# Designing a minibinder against a Bacillaceae group-specific protein

A glycine set within a helix is the most distinctive residue of this site, because its lack of a side chain leaves a dip among larger neighbours. The target is a group-specific protein from Bacillaceae, and the binder is a 63-residue minibinder. All structures and binding outcomes here are computed predictions, and none comes from an experiment.

Target sequence: MFDPTAFDNMKVILEGLIYDKDLDGEYEIIDRNDYVNLSKMDRLFSIQFKKLSKLSYTTSCKITMSTTASDLFKELINGNTDVGCFIEFEFFLPKTMEIEIIQRSLLLFQNKTNEQYTPFYNIKQSILDKNKIESSVNIKFKAKMTEDDFDKIEELVHIAEIMLQWYDEQTLKEI

Starting binder sequence: MRVRVDSPIPLPDDLRVLIATRPGEDRGYAEVTASDGRQYHARAVRDADGDWTVTVYIPRRFR

Each variant is made from, and compared with, the current lead, which at first is the starting design. Replacements are always in the binder.

## The helical face and the strands over it

Problem: State whether Y29M is favourable or unfavourable for binding.

Solution: Strongly unfavourable, by prediction. Binder Y29, on strand 3, lies against target G16, L17 and D20 and hydrogen-bonds to D20. Methionine has neither a flat ring to cover the glycine nor a hydroxyl for the aspartate. That may explain the loss, but the variant cannot be placed reliably on the target, so its contacts are unknown.

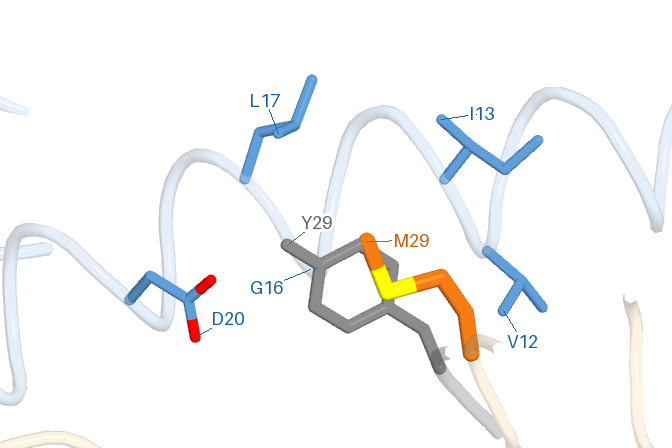
Y29M is shown near target G16, L17 and D20, with the old side chain gray, the new one orange and target residues blue. These views use one predicted model apiece and draw its polar contacts as dashes; the discussion ignores those that don't recur across predictions.

Problem: Are L18Y and A20Y together likely to be harmful to binding?

Solution: Yes, they are predicted to be very harmful. On strand 2, binder L18 touches target F2, P4, D8 and V12, while binder A20 touches V12. No dependable arrangement emerges for the variant. The tyrosines may crowd this surface, though neither can be blamed individually.

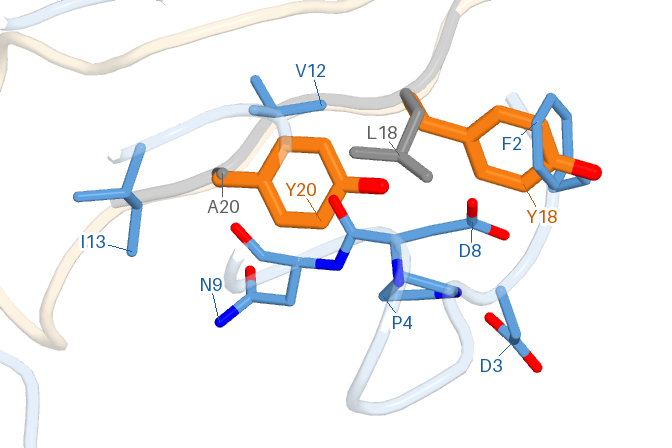
L18Y and A20Y are overlaid on the earlier pose, near target F2, P4, D8 and V12.

Problem: Predict the outcome of R43F on complex formation with the target.

Solution: Complex formation is predicted to be strongly disfavoured. Binder R43, on strand 4, forms a salt bridge with target D20. Phenylalanine cannot pair with a carboxylate, which is a plausible cause, although the variant's position on the target is uncertain.

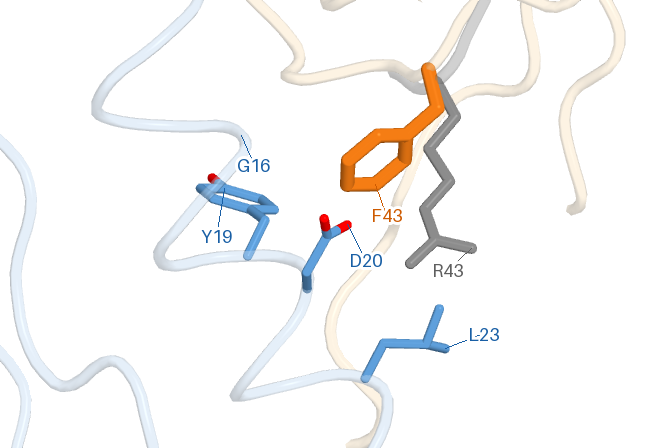
R43F is overlaid on the earlier pose, near target Y19, D20 and L23.

Problem: State whether A20V is favourable or unfavourable for binding.

Solution: Strongly favourable in the prediction, and this variant becomes the current lead. Where alanine reaches only target V12, valine also meets N9, I13 and F150. Elsewhere, binder Q39 gains a hydrogen bond to target K11, and binder L18 leaves target F2. A compact branched side chain seems to fill a largely nonpolar space for which tyrosine may be too big.

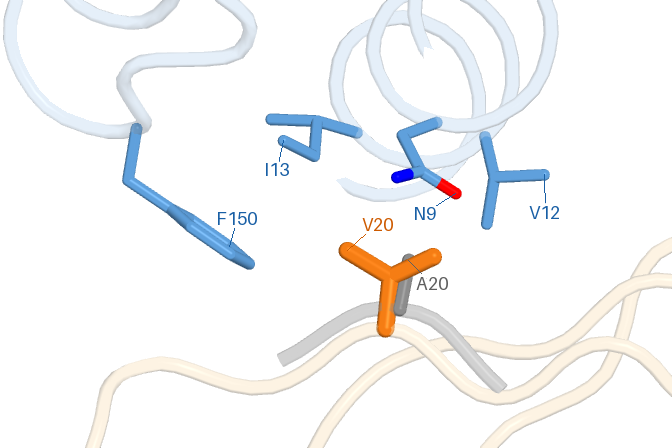
A20V is shown with target N9, V12, I13 and F150.

Problem: Is V54A likely to be harmful to binding?

Solution: Yes, a large loss is predicted. Neither side chain at this strand 5 position makes lasting contact with the target, yet binder L18 loses target D8 and binder Y29 loses target L17. Direct contacts do not explain this. Valine suits strands better than alanine and may support the binder's fold.

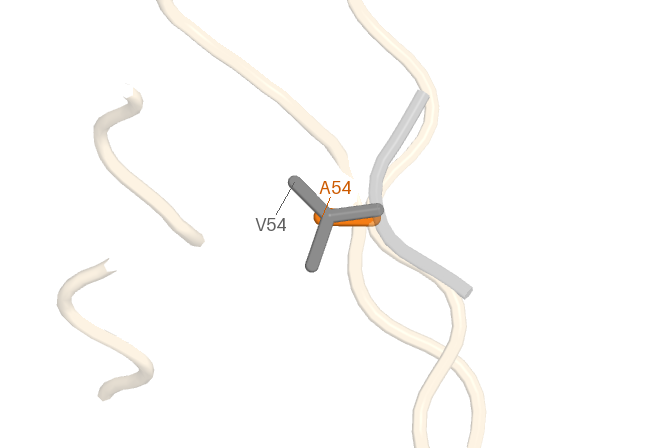
V54A is shown with no target residue close enough to draw.

Problem: Predict the outcome of Y29L with F62I on complex formation.

Solution: The complex is predicted to be heavily disfavoured. In the current lead, binder Y29 covers target G16, L17, D20 and F150 and hydrogen-bonds to D20, while binder loop residue F62 rests on target I29. The variant yields no trustworthy placement. Losing the tyrosine is a reasonable suspect, given Y29M, but F62I may contribute.

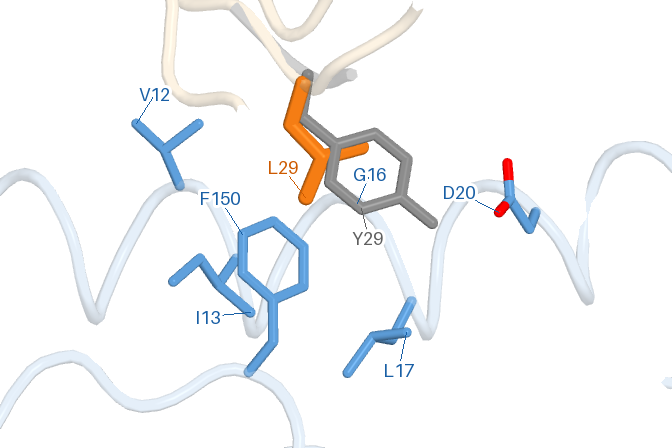
Y29L is overlaid on the earlier pose, near target G16, L17, D20 and F150.

Problem: State whether L15V is favourable or unfavourable for binding.

Solution: Neither; it looks neutral in the prediction and is not carried forward. Both leucine and valine at this strand 2 position lack persistent target contacts, and the binder appears to tolerate the conservative exchange.

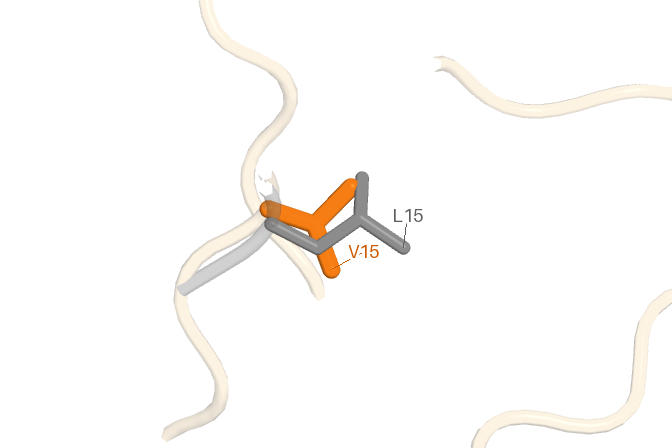
L15V is shown with no target residue within drawing distance.

## The binder's terminal loop and the charged rim

Problem: Are T21N and R61D together likely to be harmful to binding?

Solution: Yes, they are expected to be harmful. Binder position 21, on strand 2, only grazes target F150 before and after. Binder loop residue R61 forms a salt bridge with target E28 and lies against I30, albeit near the positive K50, whereas aspartate merely brushes target I29. Binder Y57 also loses its contacts with target D22 and its hydrogen bond to the L23 backbone. The charge reversal is the likelier cause, but it is not tested alone.

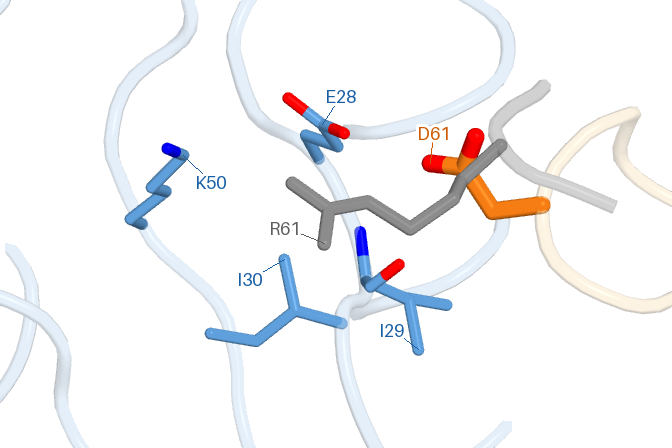
R61D is shown with target E28, I29, I30 and K50.

Problem: Predict the outcome of R61E on complex formation.

Solution: Complex formation is predicted to be strongly disfavoured. Glutamate gives up the arginine's contacts with target E28 and I30 and finds no stable substitute. Binder Y57 loses target D22, and binder V20 loses target F150. Repulsion from target E28 would fit the results with both acidic replacements.

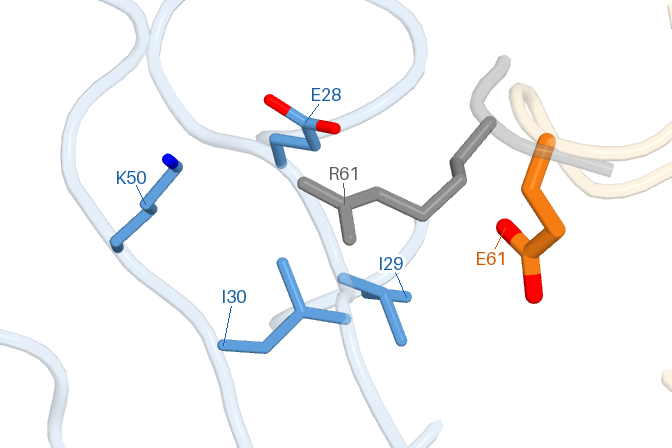
R61E is shown with target E28, I29, I30 and K50.

Problem: State whether Q39R with R61N is favourable or unfavourable for binding.

Solution: Favourable, as modelled, and both replacements enter the current lead. On strand 4, binder Q39 hydrogen-bonds to target K11 and D34. Arginine trades those bonds for a salt bridge with target D8, despite lying near the target's positive K11 and R43. Binder E31 also ends up close to the like-charged D8.

In the loop, binder N61 hydrogen-bonds to target E28 and the I29 backbone, replacing the salt bridge and I30 contact while removing a positive charge near target K50. Position 61 evidently need not be positive, though the gain cannot be assigned to either replacement.

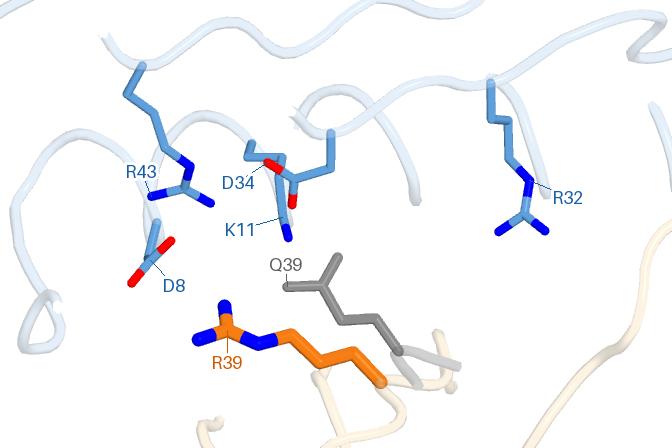
Q39R is shown with target D8, K11, R32, D34 and R43.

## Strands 2 and 4 along the target helix

Problem: Is L18E likely to be harmful to binding?

Solution: Yes, weaker binding is predicted. Binder L18 rests against target D8, whereas glutamate only skims target P4. An acid is probably unwelcome beside D8, and the variant falls behind even though binder E31 is no longer close to that aspartate.

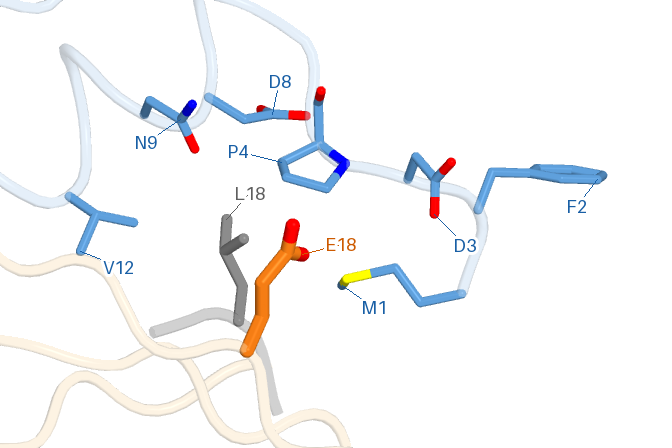
L18E is shown with target P4, D8, N9 and V12.

Problem: Predict the outcome of L18N with H41P on complex formation.

Solution: Complex formation is predicted to be disfavoured. Binder position 18 exchanges packing against target D8 for a hydrogen bond to N9. On strand 4, binder H41 covers target V12, E15, G16 and Y19; proline keeps E15 and Y19 and adds R32. Binder Y29 gains target V12, binder Y57 shifts from target D22 to D20, and binder E31 is no longer near target D8. This variant alone cannot separate the two replacements.

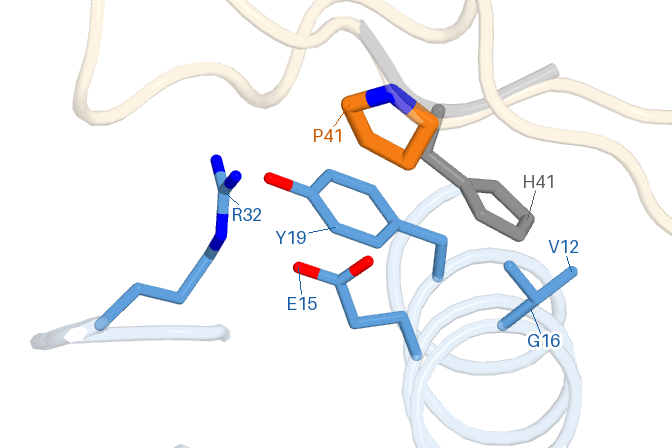
H41P, from the paired variant, is shown with target V12, E15, G16, Y19 and R32.

Problem: State whether H41P alone is favourable or unfavourable for binding.

Solution: Strongly unfavourable, by prediction. Proline retains target E15 and Y19 but loses V12 and G16. Binder Y29 again gains target V12, while binder Y57 bonds to target D20 at the expense of D22 and the L23 backbone. Proline lacks a backbone NH and may distort the strand, besides removing the histidine's flat ring. The milder loss in the preceding variant suggests that L18N partly compensates when proline is present.

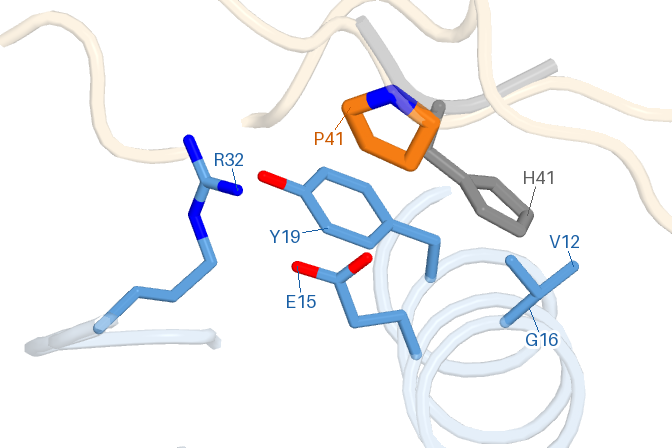
H41P is shown with target V12, E15, G16, Y19 and R32.

Problem: Is R16D likely to be harmful to binding?

Solution: Yes, the computed effect is harmful. Binder R16, on strand 2, has no lasting target contact in the current lead. Aspartate lies against target S126 and I127, hydrogen-bonding to S126 and the I127 backbone. However, the whole binder sits differently, so these contacts cannot be read as additions to the existing interface.

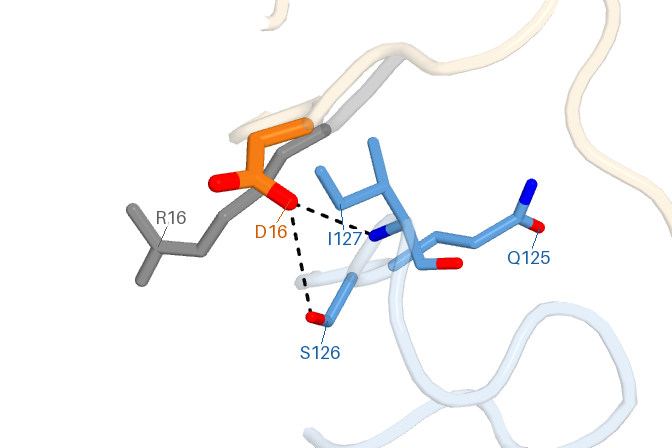
R16D is shown near target Q125, S126 and I127, with the old binder overlaid on the new pose.

Problem: Predict the outcome of T21P on complex formation.

Solution: Complex formation is predicted to be favoured, and T21P joins the current lead. Proline, like threonine, makes only glancing contact with target F150. Nearby, binder P23 gains packing against F150, while binder R22 loses its salt bridge with target D151. Proline at the end of strand 2 may help indirectly by shaping the loop that follows.

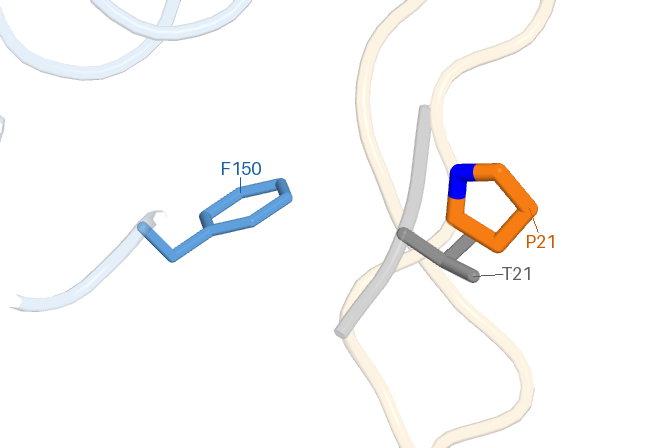
T21P is shown with target F150.

## Aromatic contacts and their neighbours

Problem: State whether Y57F is favourable or unfavourable for binding.

Solution: Unfavourable, as modelled. Binder loop residue Y57 lies against target Y19, D22 and L23, hydrogen-bonding to D22 and the L23 backbone. Phenylalanine keeps only the packing with L23. Since the side chains differ by just a hydroxyl, that group probably both supplies polar contacts and positions the ring.

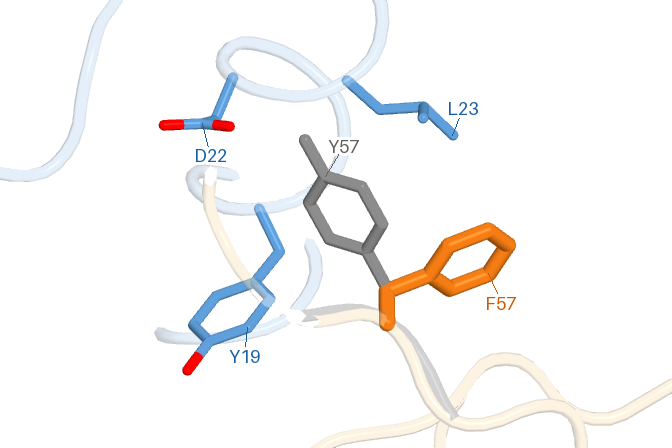
Y57F is shown with target Y19, D22 and L23.

Problem: Is Y29I likely to be harmful to binding?

Solution: Yes, it is predicted to be very harmful. Isoleucine keeps the tyrosine's contacts with target G16, L17 and F150 and adds V12 and I13, but loses D20 and its hydrogen bond. Binder F62 also loses target I30. Together with the methionine and leucine variants, this suggests that aliphatic packing cannot stand in for a ring bearing a hydroxyl.

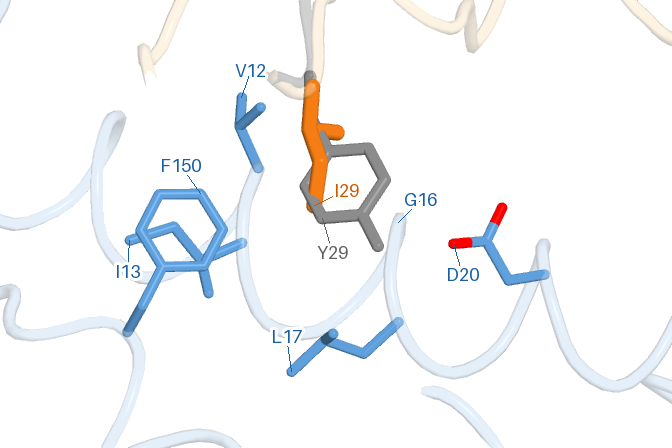
Y29I is shown with target V12, I13, G16, L17, D20 and F150.

Problem: Predict the outcome of P23E with E31L on complex formation.

Solution: The complex is predicted to be strongly disfavoured. Binder loop residue P23 leans on target F150, while glutamate finds no steady partner. On strand 3, binder E31 forms a salt bridge with target K11 and touches V12; leucine scarcely reaches either. Removing an acid near target D8 and E15 does not make up the difference, nor does a new contact between binder F62 and target R32. Either replacement, or both, may be responsible.

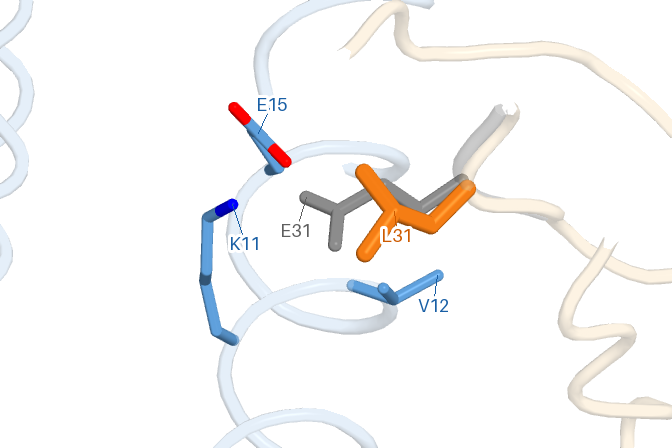
E31L is shown with target K11, V12 and E15.

## The whole interface

The best design overall carries A20V, T21P, Q39R and R61N. It is predicted to bind far better than the starting design, and its interface is modelled with confidence.

Final binder sequence: MRVRVDSPIPLPDDLRVLIVPRPGEDRGYAEVTASDGRRYHARAVRDADGDWTVTVYIPRNFR

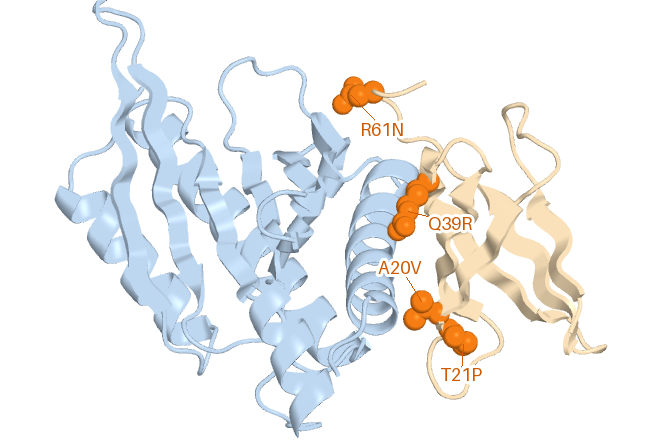
The final complex is shown with the target pale blue, the binder pale orange and the side chains that differ from the start as orange spheres.

Over the target helix, the predictions favour flat rings beside G16: tyrosine at binder position 29, where it also hydrogen-bonds to target D20, and histidine at 41. They favour arginine at binder position 43 to pair with that same aspartate, and a compact valine at 20 against target V12, I13 and F150. Proline at binder position 21 appears to help the adjoining loop meet F150.

Around the rim, they favour tyrosine at binder position 57, with its hydroxyl available to target D22 and the L23 backbone. Binder R39 and N61 are favoured as a pair, facing target D8 and E28 respectively.

The predictions argue against acids at binder positions 16, 18 and 61, aliphatic side chains at 29, proline at 41, paired tyrosines at 18 and 20, and P23E combined with E31L. They also favour keeping binder V54, which seems to support the interface without steadily touching the target.